A protein surface that mixes hydrophobic side chains with acidic ones poses a double problem for a binder. Covering hydrocarbon releases water favorably, but covering a charge is costly unless something replaces the water around it. The site considered here, on a DeoR family transcriptional regulator from Sulfobacillus thermosulfidooxidans, has both kinds of chemistry spread over helices, strands and a loop near the C-terminus.

Target sequence: MNQDLRRARIVDIIMKNSAVKVEELAHELHASLATIRRDLTYLEKQGQILRTFGGAVSVPSSTELSLQKRALTHLEAKNRIAQASLPLLLTSQSVILDAGTTTGCLARLIPNDVSLTVITNGLNILMDLAYQDQIDLIALGGSLRHLNQAFIGDSAIMQLQTYHVDTCFLGAFGLDPGVGLTSPTAPQAYLKRKMAEAANKVYILADSSKFSVSFPHVTPLPHGVTVITEKAVDSTTAKKFHDRHWNIVSAAEFVDANHEGSA

Starting nanobody (VHH) sequence: QWQLVESGGGLVQAGGSLRLSCTASGRTLSDSMIGWYRQTAGNEREWVAFILGDVVTNYADSVKGRFTISRDNAKNTVYLQMNSLKPEDTAVYYCARILARLGRGTLYRYWGQGTPVTVSS

Here is the predicted structure of the unmutated complex.
């Protein structure tokens, strides 16, 4: 069993059982205790489990999906959000694109003839934009977090402090309006805060499934942040965001699968 | 099928103000992205401003601080308040509903008929 498959299986076992011992995992997966211990250390660094003495437990609030799985989840919603965000990007001279699948959808919409400065920590976004010569593409470096394929850490923050941009587009792991913008790990939450501080305008690109999700680490953001989501927002949810002094807008009337207009 | 109708254009002296209106029939504008554009003879239409929802607005550099885009959902109308007008603002002004097709990277604009604005020196 290869390393990636074994590690995915470990997460499945922990999620079903809530807690497991290293010996139980080694037996079930036909692997050495040393191999299982290395796997658990890796998975904990990724925020997928919590280590205990002699084992691991599930993360108590929410489980983070890999970038690849998130890219396929709620894809239509992410495309709608990205398309509604495109005019905001195109009327900027410089942008920060936070790592993420929704922000990745936005990056893929940038036309080949647009001159723009793009700063990003997202490996998927760097790869998608790598051949667009008209884009002044700036990579935020640091440690690569493999689960969501994003660069994080002090090097990214130090580099980011040398920039000020027109617009920042943040992704979201959780965006419960009672809690705010949340991430699985503290370095992710802190980097998002620094991205927002570097921009004149801040948008959070979040499909509506994020509104019932929270993770342990909050990114405090100033007043005037705007959430862009795919569908009409009920009055209760809108009020909660308004109480935070954040705006929320819907892409529902922006993207139409059936053409409404004139020929 | 729905339609956009611009009004409020006319002749004004430099330094003056005008308020343009863009009203929709047959559909509500409330979550739509609406833009204002302008066109002088022999040139392509130039973007001026847009509004998404009630509060997300953006402006071309040439009009920042002088023009304000706003929305009145009860009247199904988007406004362009133009202050401190200059002869360079002379153009035919068009409103447009801005749309995208799912899975496409292009934007489509559905235009009104236009309203002429002349700013005399």
């Amino acid at each position: 069993m290869n390393q990636d498959l074994r590690r995915a299986r470990i997460v499945d076992i922990i999620m079903k059982n809530s807690a497991v011992k290293v010996e139980e995992l080694a037996h079930e997966l036909h692997a050495s205790l040393a191999t299982i211990r290395r796997d658990l250390t890796y998975l904990e660094k990724q925020g997928q489990i919590l280590r205990t003495f002699g084992g691991a437990v599930s993360v108590p609030s929410s489980t983070e999906l890999s970038l690849q799985k998130r890219a396929l989840t709620h894809l239509e919603a992410k495309n709608r959000i990205a398309q509604a965000s495109l005019p905001l990007l195109l009327t900027s001279q410089s942008v920060i694109l936070d790592a993420g699948t929704t922000t990745g959808c936005l990056a893929r919409l940038i036309p080949n003839d647009v001159s723009l400065t793009v700063i990003t920590n997202g490996l998927n976004i760097l790869m998608d934009l790598a051949y667009q010569d008209q884009i002044d593409l700036i990579a935020l470096g640091g440690s690569l977090r493999h689960l969501n394929q994003a660069f994080i850490g002090d090097s990214a923050i130090m580099q980011l402090q040398t920039y000020h941009v027109d617009t920042c587009f943040l992704g979201a792991f959780g965006l419960d309006p009672g809690v705010g913008l949340t991430s699985p790990t503290a370095p992710q939450a802190y980097l998002k805060r620094k991205m927002a501080e570097a921009a004149n305008k801040v948008y959070i690109l979040a499909d509506s499934s994020k509104f019932s999700v929270s993770f342990p680490h909050v990114t405090p953001l100033p007043h005037g942040v705007t959430v862009i989501t795919e569908k009409a927002v009920d009055s209760t949810t809108a009020k909660k965001f308004h109480d935070r002094h954040w705006n929320i807008v819907s892409a529902a009337e922006f993207v139409d699968a059936n053409h409404e207009g004139s020929a | 099928q729905w339609q956009l109708v611009e009004s409020g254009g006319g002749l004004v002296q430099a330094g003056g103000s005008l308020r343009l209106s863009c009203t929709a029939s047959g559909r509500t504008l409330s979550d739509s992205m609406i833009g204002w554009y302008r066109q002088t003879a022999g040139n392509e239409r130039e973007w001026v401003a847009f509004i998404l929802g009630d509060v997300v607005t953006n402006y071309a550099d040439s009009v920042k601080g002088r023009f304000t885009i706003s929305r009145d959902n009860a009247k199904n109308t988007v406004y362009l308040q133009m202050n401190s007008l200059k002869p360079e603002d002379t153009a035919v002004y068009y409103c447009a509903r801005i749309l995208a097709r799912l899975g496409r990277g292009t934007l489509y604009r559905y235009w009104g008929q236009g309203t002429p604005v002349t700013v005399s020196s």

Residues are numbered sequentially along each chain, without an antibody numbering scheme. All structures and binding outcomes here are computed, and none is measured. Each candidate makes one swap in the working design, the best so far, and is compared with it.

## Candidate 1: R97M

Binder Arg97, in CDR3, forms salt bridges with target Glu253 and Glu260 and hydrogen-bonds to the Glu253 backbone. Can methionine, long but uncharged, stand in?

Prediction: The candidate scores far below the working design, and no reliable binding pose emerges. The likely cause is the loss of a positive partner for the acidic loop.

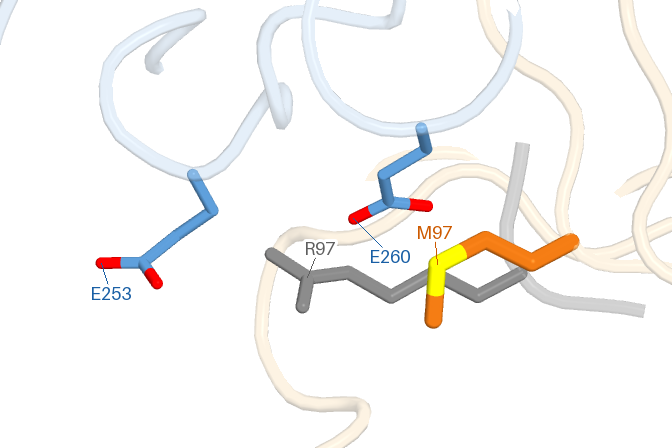
R97M beside target Glu253 and Glu260, with the old side chain gray, the new one orange and target residues blue. Each close-up shows one of several predicted models, with close polar atoms joined by dashes; the description keeps to bonds found in a majority of the models.

## Candidate 2: F50W

In the binder's CDR2, Phe50 rests against target Pro87, Leu88 and Thr91. What does the larger ring system of tryptophan do here?

Prediction: Predicted affinity falls sharply. The complex cannot be modelled with confidence, perhaps because the target helix leaves no room for a second ring.

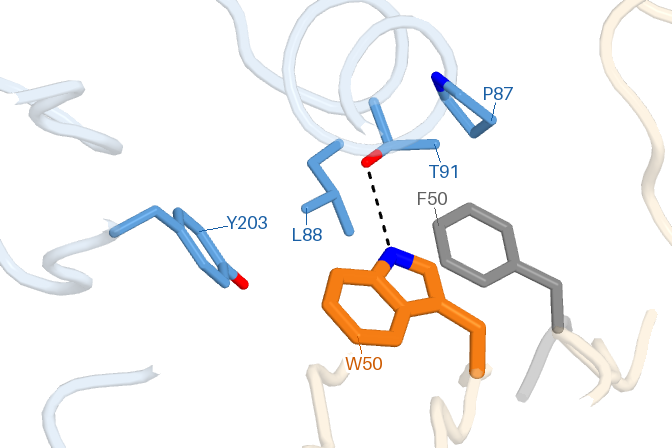
F50W with target Pro87, Leu88, Thr91 and Tyr203.

## Candidate 3: R97K

Binder Arg97 still engages target Glu253 and Glu260. How does lysine compare?

Prediction: Predicted affinity is essentially unchanged, and arginine stays. Lys97 retains only the Glu260 salt bridge, while binder Asn58 gains a hydrogen bond to target Lys201. Set beside methionine, this suggests that positive charge matters more than the exact bonding pattern.

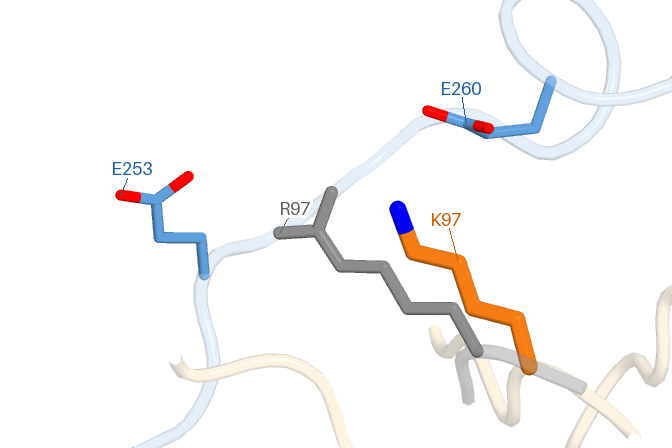
R97K with target Glu253 and Glu260.

## Candidate 4: A100R

The small Ala100 of the binder's CDR3 lies against target Gln83 and Phe254. What happens when it becomes arginine?

Prediction: This candidate underperforms severely in silico and has no dependable pose. One plausible reason is that it pushes a charge into largely nonpolar surroundings.

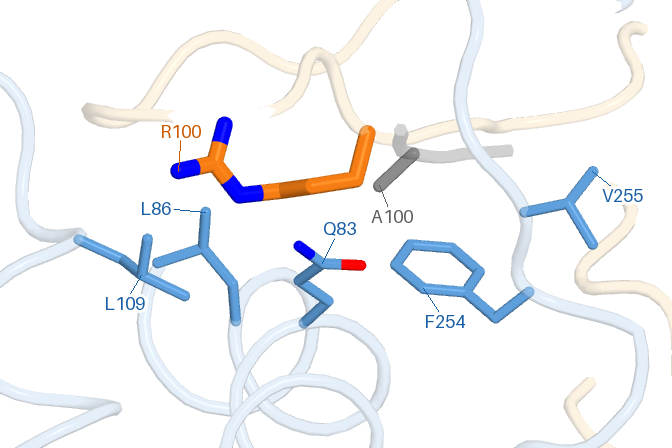
A100R among target Gln83, Leu86, Leu109, Phe254 and Val255.

## Candidate 5: L99S

Binder Leu99, also in CDR3, only grazes target Glu253 and Phe254. How does a small, polar serine fare?

Prediction: Predicted affinity rises, and L99S enters the working design. Ser99 itself makes only slight contact with target Phe254 and Asp256. Elsewhere, binder Leu102 meets target Arg80, binder Thr106 meets target Ala263, and binder Arg109 forms a hydrogen bond between its backbone and that of target Ser262, although binder Arg97 loses its bridge to target Glu260. Removing an underused hydrophobic group may let CDR3 settle better along the target loop.

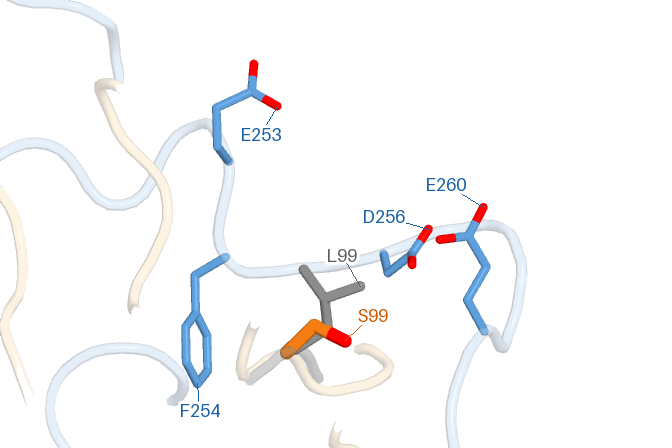
L99S with target Glu253, Phe254, Asp256 and Glu260.

## Candidate 6: V56Y

Val56 of the binder's CDR2 nestles among target Leu88, Tyr203, Thr226 and Val249. Does tyrosine suit this spot?

Prediction: Predicted affinity decreases steeply, with no trustworthy model of the complex. A space fitted by valine is probably too tight for the long aromatic side chain.

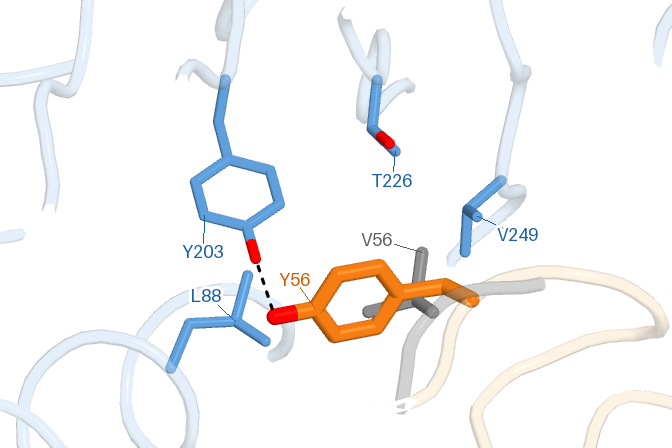
V56Y among target Leu88, Tyr203, Thr226 and Val249.

## Candidate 7: G53Y

Binder Gly53, in CDR2, just reaches target Val249. What comes of adding a tyrosine side chain where there is none?

Prediction: The result scores far below the working design, and its placement is uncertain. The ring may collide with the target, or the loop may need glycine's backbone freedom.

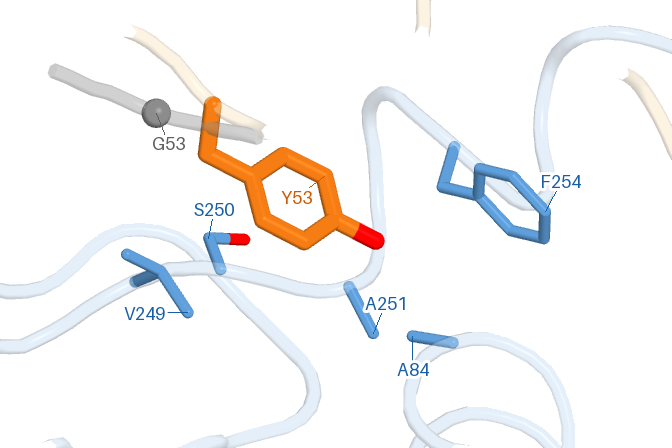
G53Y near target Ala84, Val249, Ser250, Ala251 and Phe254.

## Candidate 8: L102D

In the binder's CDR3, Leu102 now contacts target Asn79, Arg80 and Val255. What is the effect of a short, negative aspartate?

Prediction: The candidate outperforms the working design in silico, so L102D is carried forward. Asp102 only brushes target Gln83 and Val255, while binder Leu107 gains contact with target Phe254. Binder Thr106, Arg109 and Trp111 lose their links to target Ser262 or Ala263. These contacts do not clearly explain the gain, though an acid may be more comfortable than leucine in the vicinity of target Arg80.

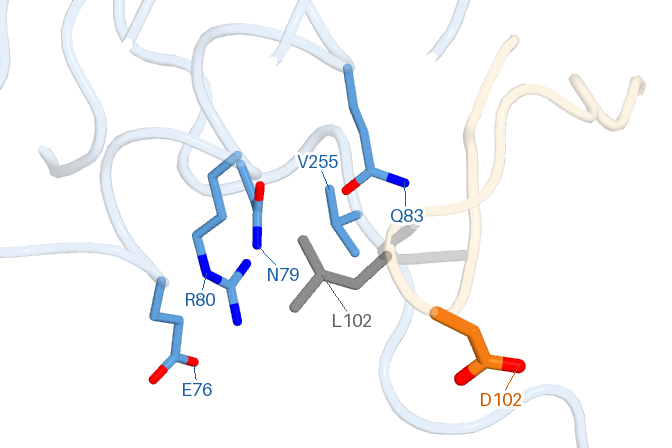
L102D with target Glu76, Asn79, Arg80, Gln83 and Val255.

## Candidate 9: A100Y

Besides touching target Gln83 and Phe254, binder Ala100 now makes backbone-to-backbone hydrogen bonds with target Phe254 and Asp256. How does tyrosine do in its place?

Prediction: Predicted affinity falls a long way, and no convincing pose is found. The ring or its polar hydroxyl may be hard to accommodate; this swap alone cannot separate the two.

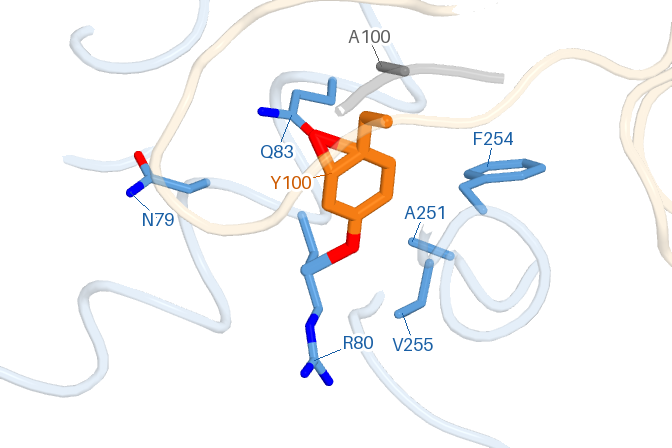
A100Y with target Asn79, Arg80, Gln83 and Phe254.

## Candidate 10: L52F

Leu52 in the binder's CDR2 leans on target Val249. What changes with phenylalanine?

Prediction: Predicted affinity increases, and the working design takes on L52F. Phe52 keeps the contact with target Val249 and also reaches Ala84. Spanning strand and helix plausibly outweighs the contacts lost between binder Val56 and target Val249 and between binder Arg101 and target His259.

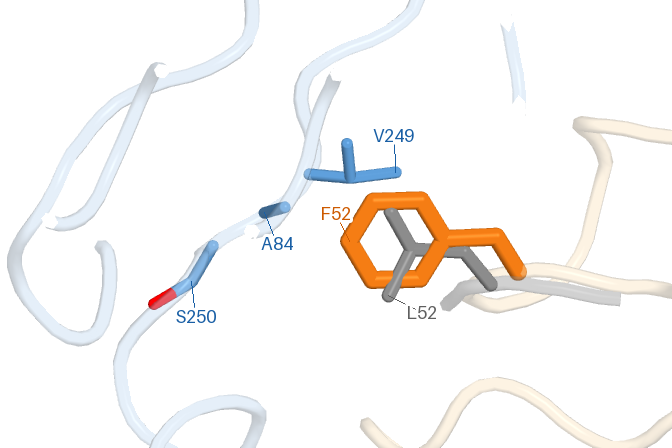
L52F with target Ala84, Val249 and Ser250.

## Candidate 11: D31T

Binder Asp31, in CDR1, lies against target Glu253, one acid beside another. Does a neutral threonine make a difference?

Prediction: The two score about level, so Asp31 remains. Thr31 makes only glancing contact with target Ser250 and Glu253, and binder Arg27 loses a salt bridge to target Asp256. Any relief of repulsion may be offset by those weakened contacts.

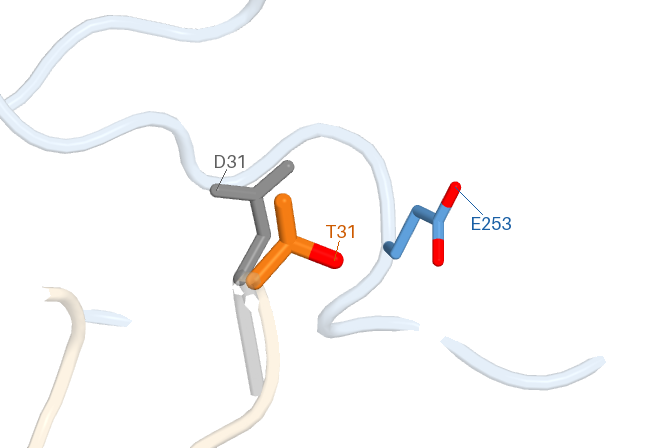
D31T beside target Glu253.

## Candidate 12: M33V

Met33 of the binder's CDR1 touches both target Pro87 and Phe254. How does valine, also hydrophobic but shorter and branched, compare?

Prediction: It underperforms by a wide margin in silico. Val33 still touches target Phe254 but not Pro87, and binder Arg104 loses a backbone hydrogen bond to target Gln83. Methionine's reach across helix and loop seems to matter.

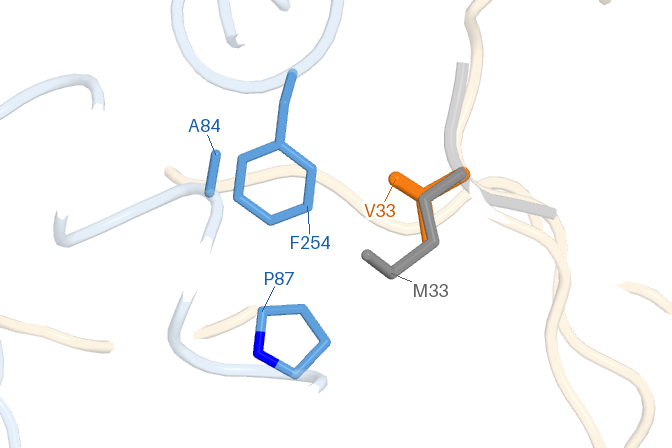
M33V with target Ala84, Pro87 and Phe254.

## Candidate 13: R97T

At this stage, binder Arg97 hydrogen-bonds to the backbone of target Glu253 and pairs with target Asp256. Can threonine's hydroxyl serve instead?

Prediction: There is a large decrease in predicted affinity. Thr97 finds no lasting target contact, and binder Ser99 loses its hydrogen bond to target Asp256. Binder Tyr108 gains contact with target Ser262, but binder Asp31 and Asp102 end up near target Glu253 and Glu76, respectively, placing like charges together. Again, the missing positive charge is the likely cause.

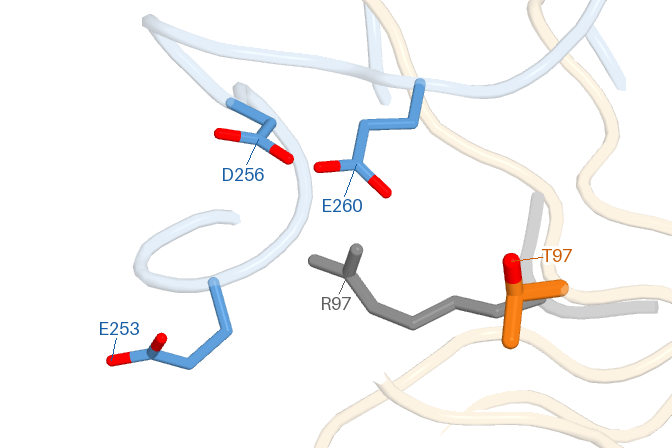
R97T with target Glu253, Asp256 and Glu260.

## Candidate 14: N58L

Binder Asn58, in CDR2, hydrogen-bonds to target Thr91 and Lys201. What follows from a swap to leucine, similar in size but nonpolar?

Prediction: This candidate scores below the working design. Leu58 sits against target Leu88 and Lys201, and Leu88 trades its contact with binder Phe50 for one with binder Met33. The new packing apparently does not repay the lost hydrogen bonds.

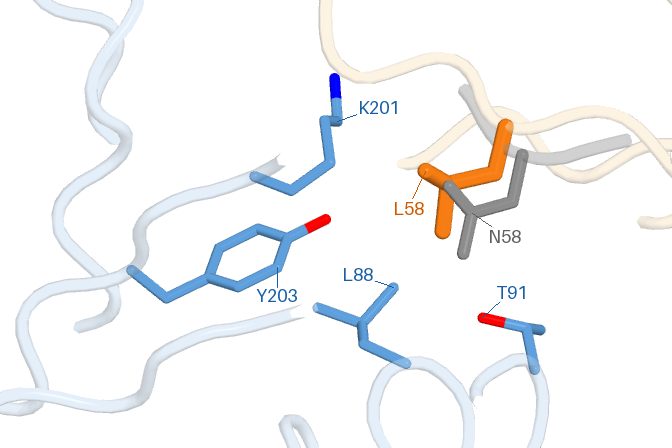
N58L with target Leu88, Thr91, Lys201 and Tyr203.

## Candidate 15: L107E

Leu107 in the binder's CDR3 contacts target Leu86, Pro87 and Phe254. How does the interface respond to glutamate?

Prediction: Predicted affinity falls heavily. Glu107 holds no consistent target contact, and the binder shifts. Binder Ile98 and Ser99 pick up target Pro87 and Ala257, respectively, but target Asp256 loses its bonds to binder Arg27, Arg97 and Ser99. The hydrophobic patch probably rejects the charge, disturbing the polar network next door.

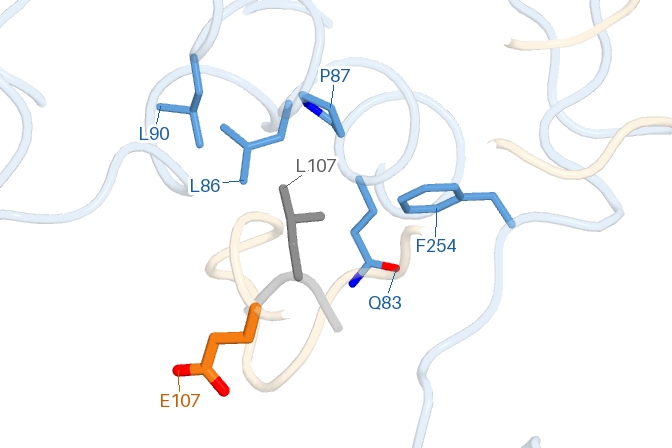
L107E with target Gln83, Leu86, Pro87, Leu90 and Phe254.

## Candidate 16: A100F

Binder Ala100 still lies against target Gln83 and Phe254, with its backbone bonded to the target loop. What does phenylalanine do here?

Prediction: Predicted affinity holds about steady, and alanine is retained. Phe100 preserves those contacts and reaches target Leu109. Binder Tyr110 gains contact with target Asp256, while binder Arg104 loses its hydrogen bond to target Gln83. Since a ring fits, the trouble with tyrosine and arginine more likely lies in their polar tips or extra length.

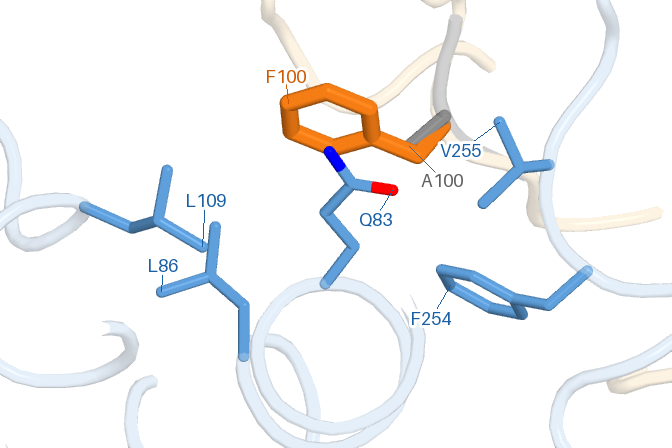
A100F among target Gln83, Leu86, Leu109, Phe254 and Val255.

## Candidate 17: L107I

Binder Leu107 covers target Leu86, Pro87 and Phe254. Does it matter if the branch point moves, as in isoleucine?

Prediction: The candidate performs on a par in silico, and leucine stays. Ile107 touches the same residues, and binder Phe52 adds contact with target Ser250. Hydrophobic character appears to count for more here than exact shape.

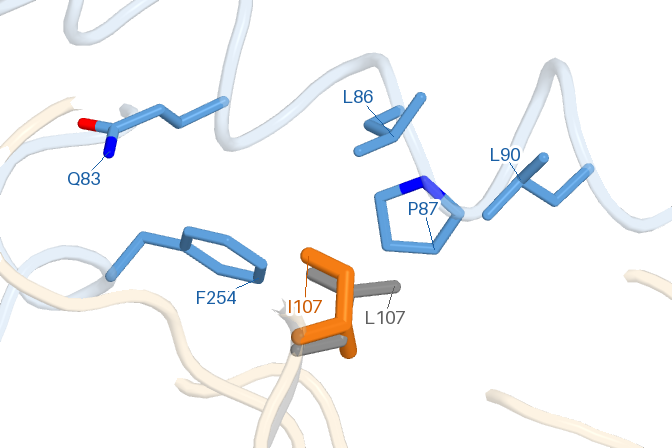
L107I with target Gln83, Leu86, Pro87, Leu90 and Phe254.

## What the target favors

The best design overall carries L99S/L102D/L52F. It scores far above the start, and its interface is modelled with confidence.

Final sequence: QWQLVESGGGLVQAGGSLRLSCTASGRTLSDSMIGWYRQTAGNEREWVAFIFGDVVTNYADSVKGRFTISRDNAKNTVYLQMNSLKPEDTAVYYCARISARDGRGTLYRYWGQGTPVTVSS

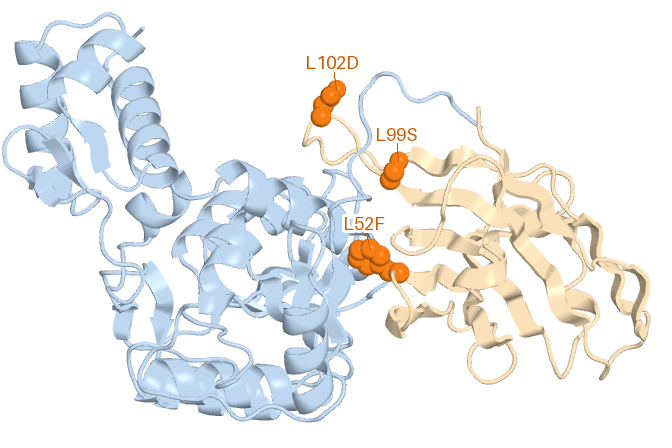
The whole final complex, with the target pale blue, the binder pale orange and the side chains that differ from the start as orange spheres.

The predictions favor a binder that covers target Leu86, Pro87, Leu88 and Phe254 with well-fitted nonpolar side chains: a long methionine at binder position 33, phenylalanine at 50, and leucine or isoleucine at 107. Toward the target's strands, they favor phenylalanine at 52, glycine at 53, a compact valine at 56 and a hydrogen-bonding asparagine at 58.

Along the target's acidic loop, they favor a positive charge at binder position 97, whether arginine or lysine. Binder Arg27 also forms salt bridges there, though no swap tests it. Position 100 bonds to this loop through its backbone and accepts alanine or phenylalanine, while serine at 99 and aspartate at 102 are preferred to leucine.

The predictions argue against neutralizing position 97, shortening 33, making 58 nonpolar, placing a charge at 107 or a long polar side chain at 100, and crowding 50 with tryptophan or 53 and 56 with tyrosine.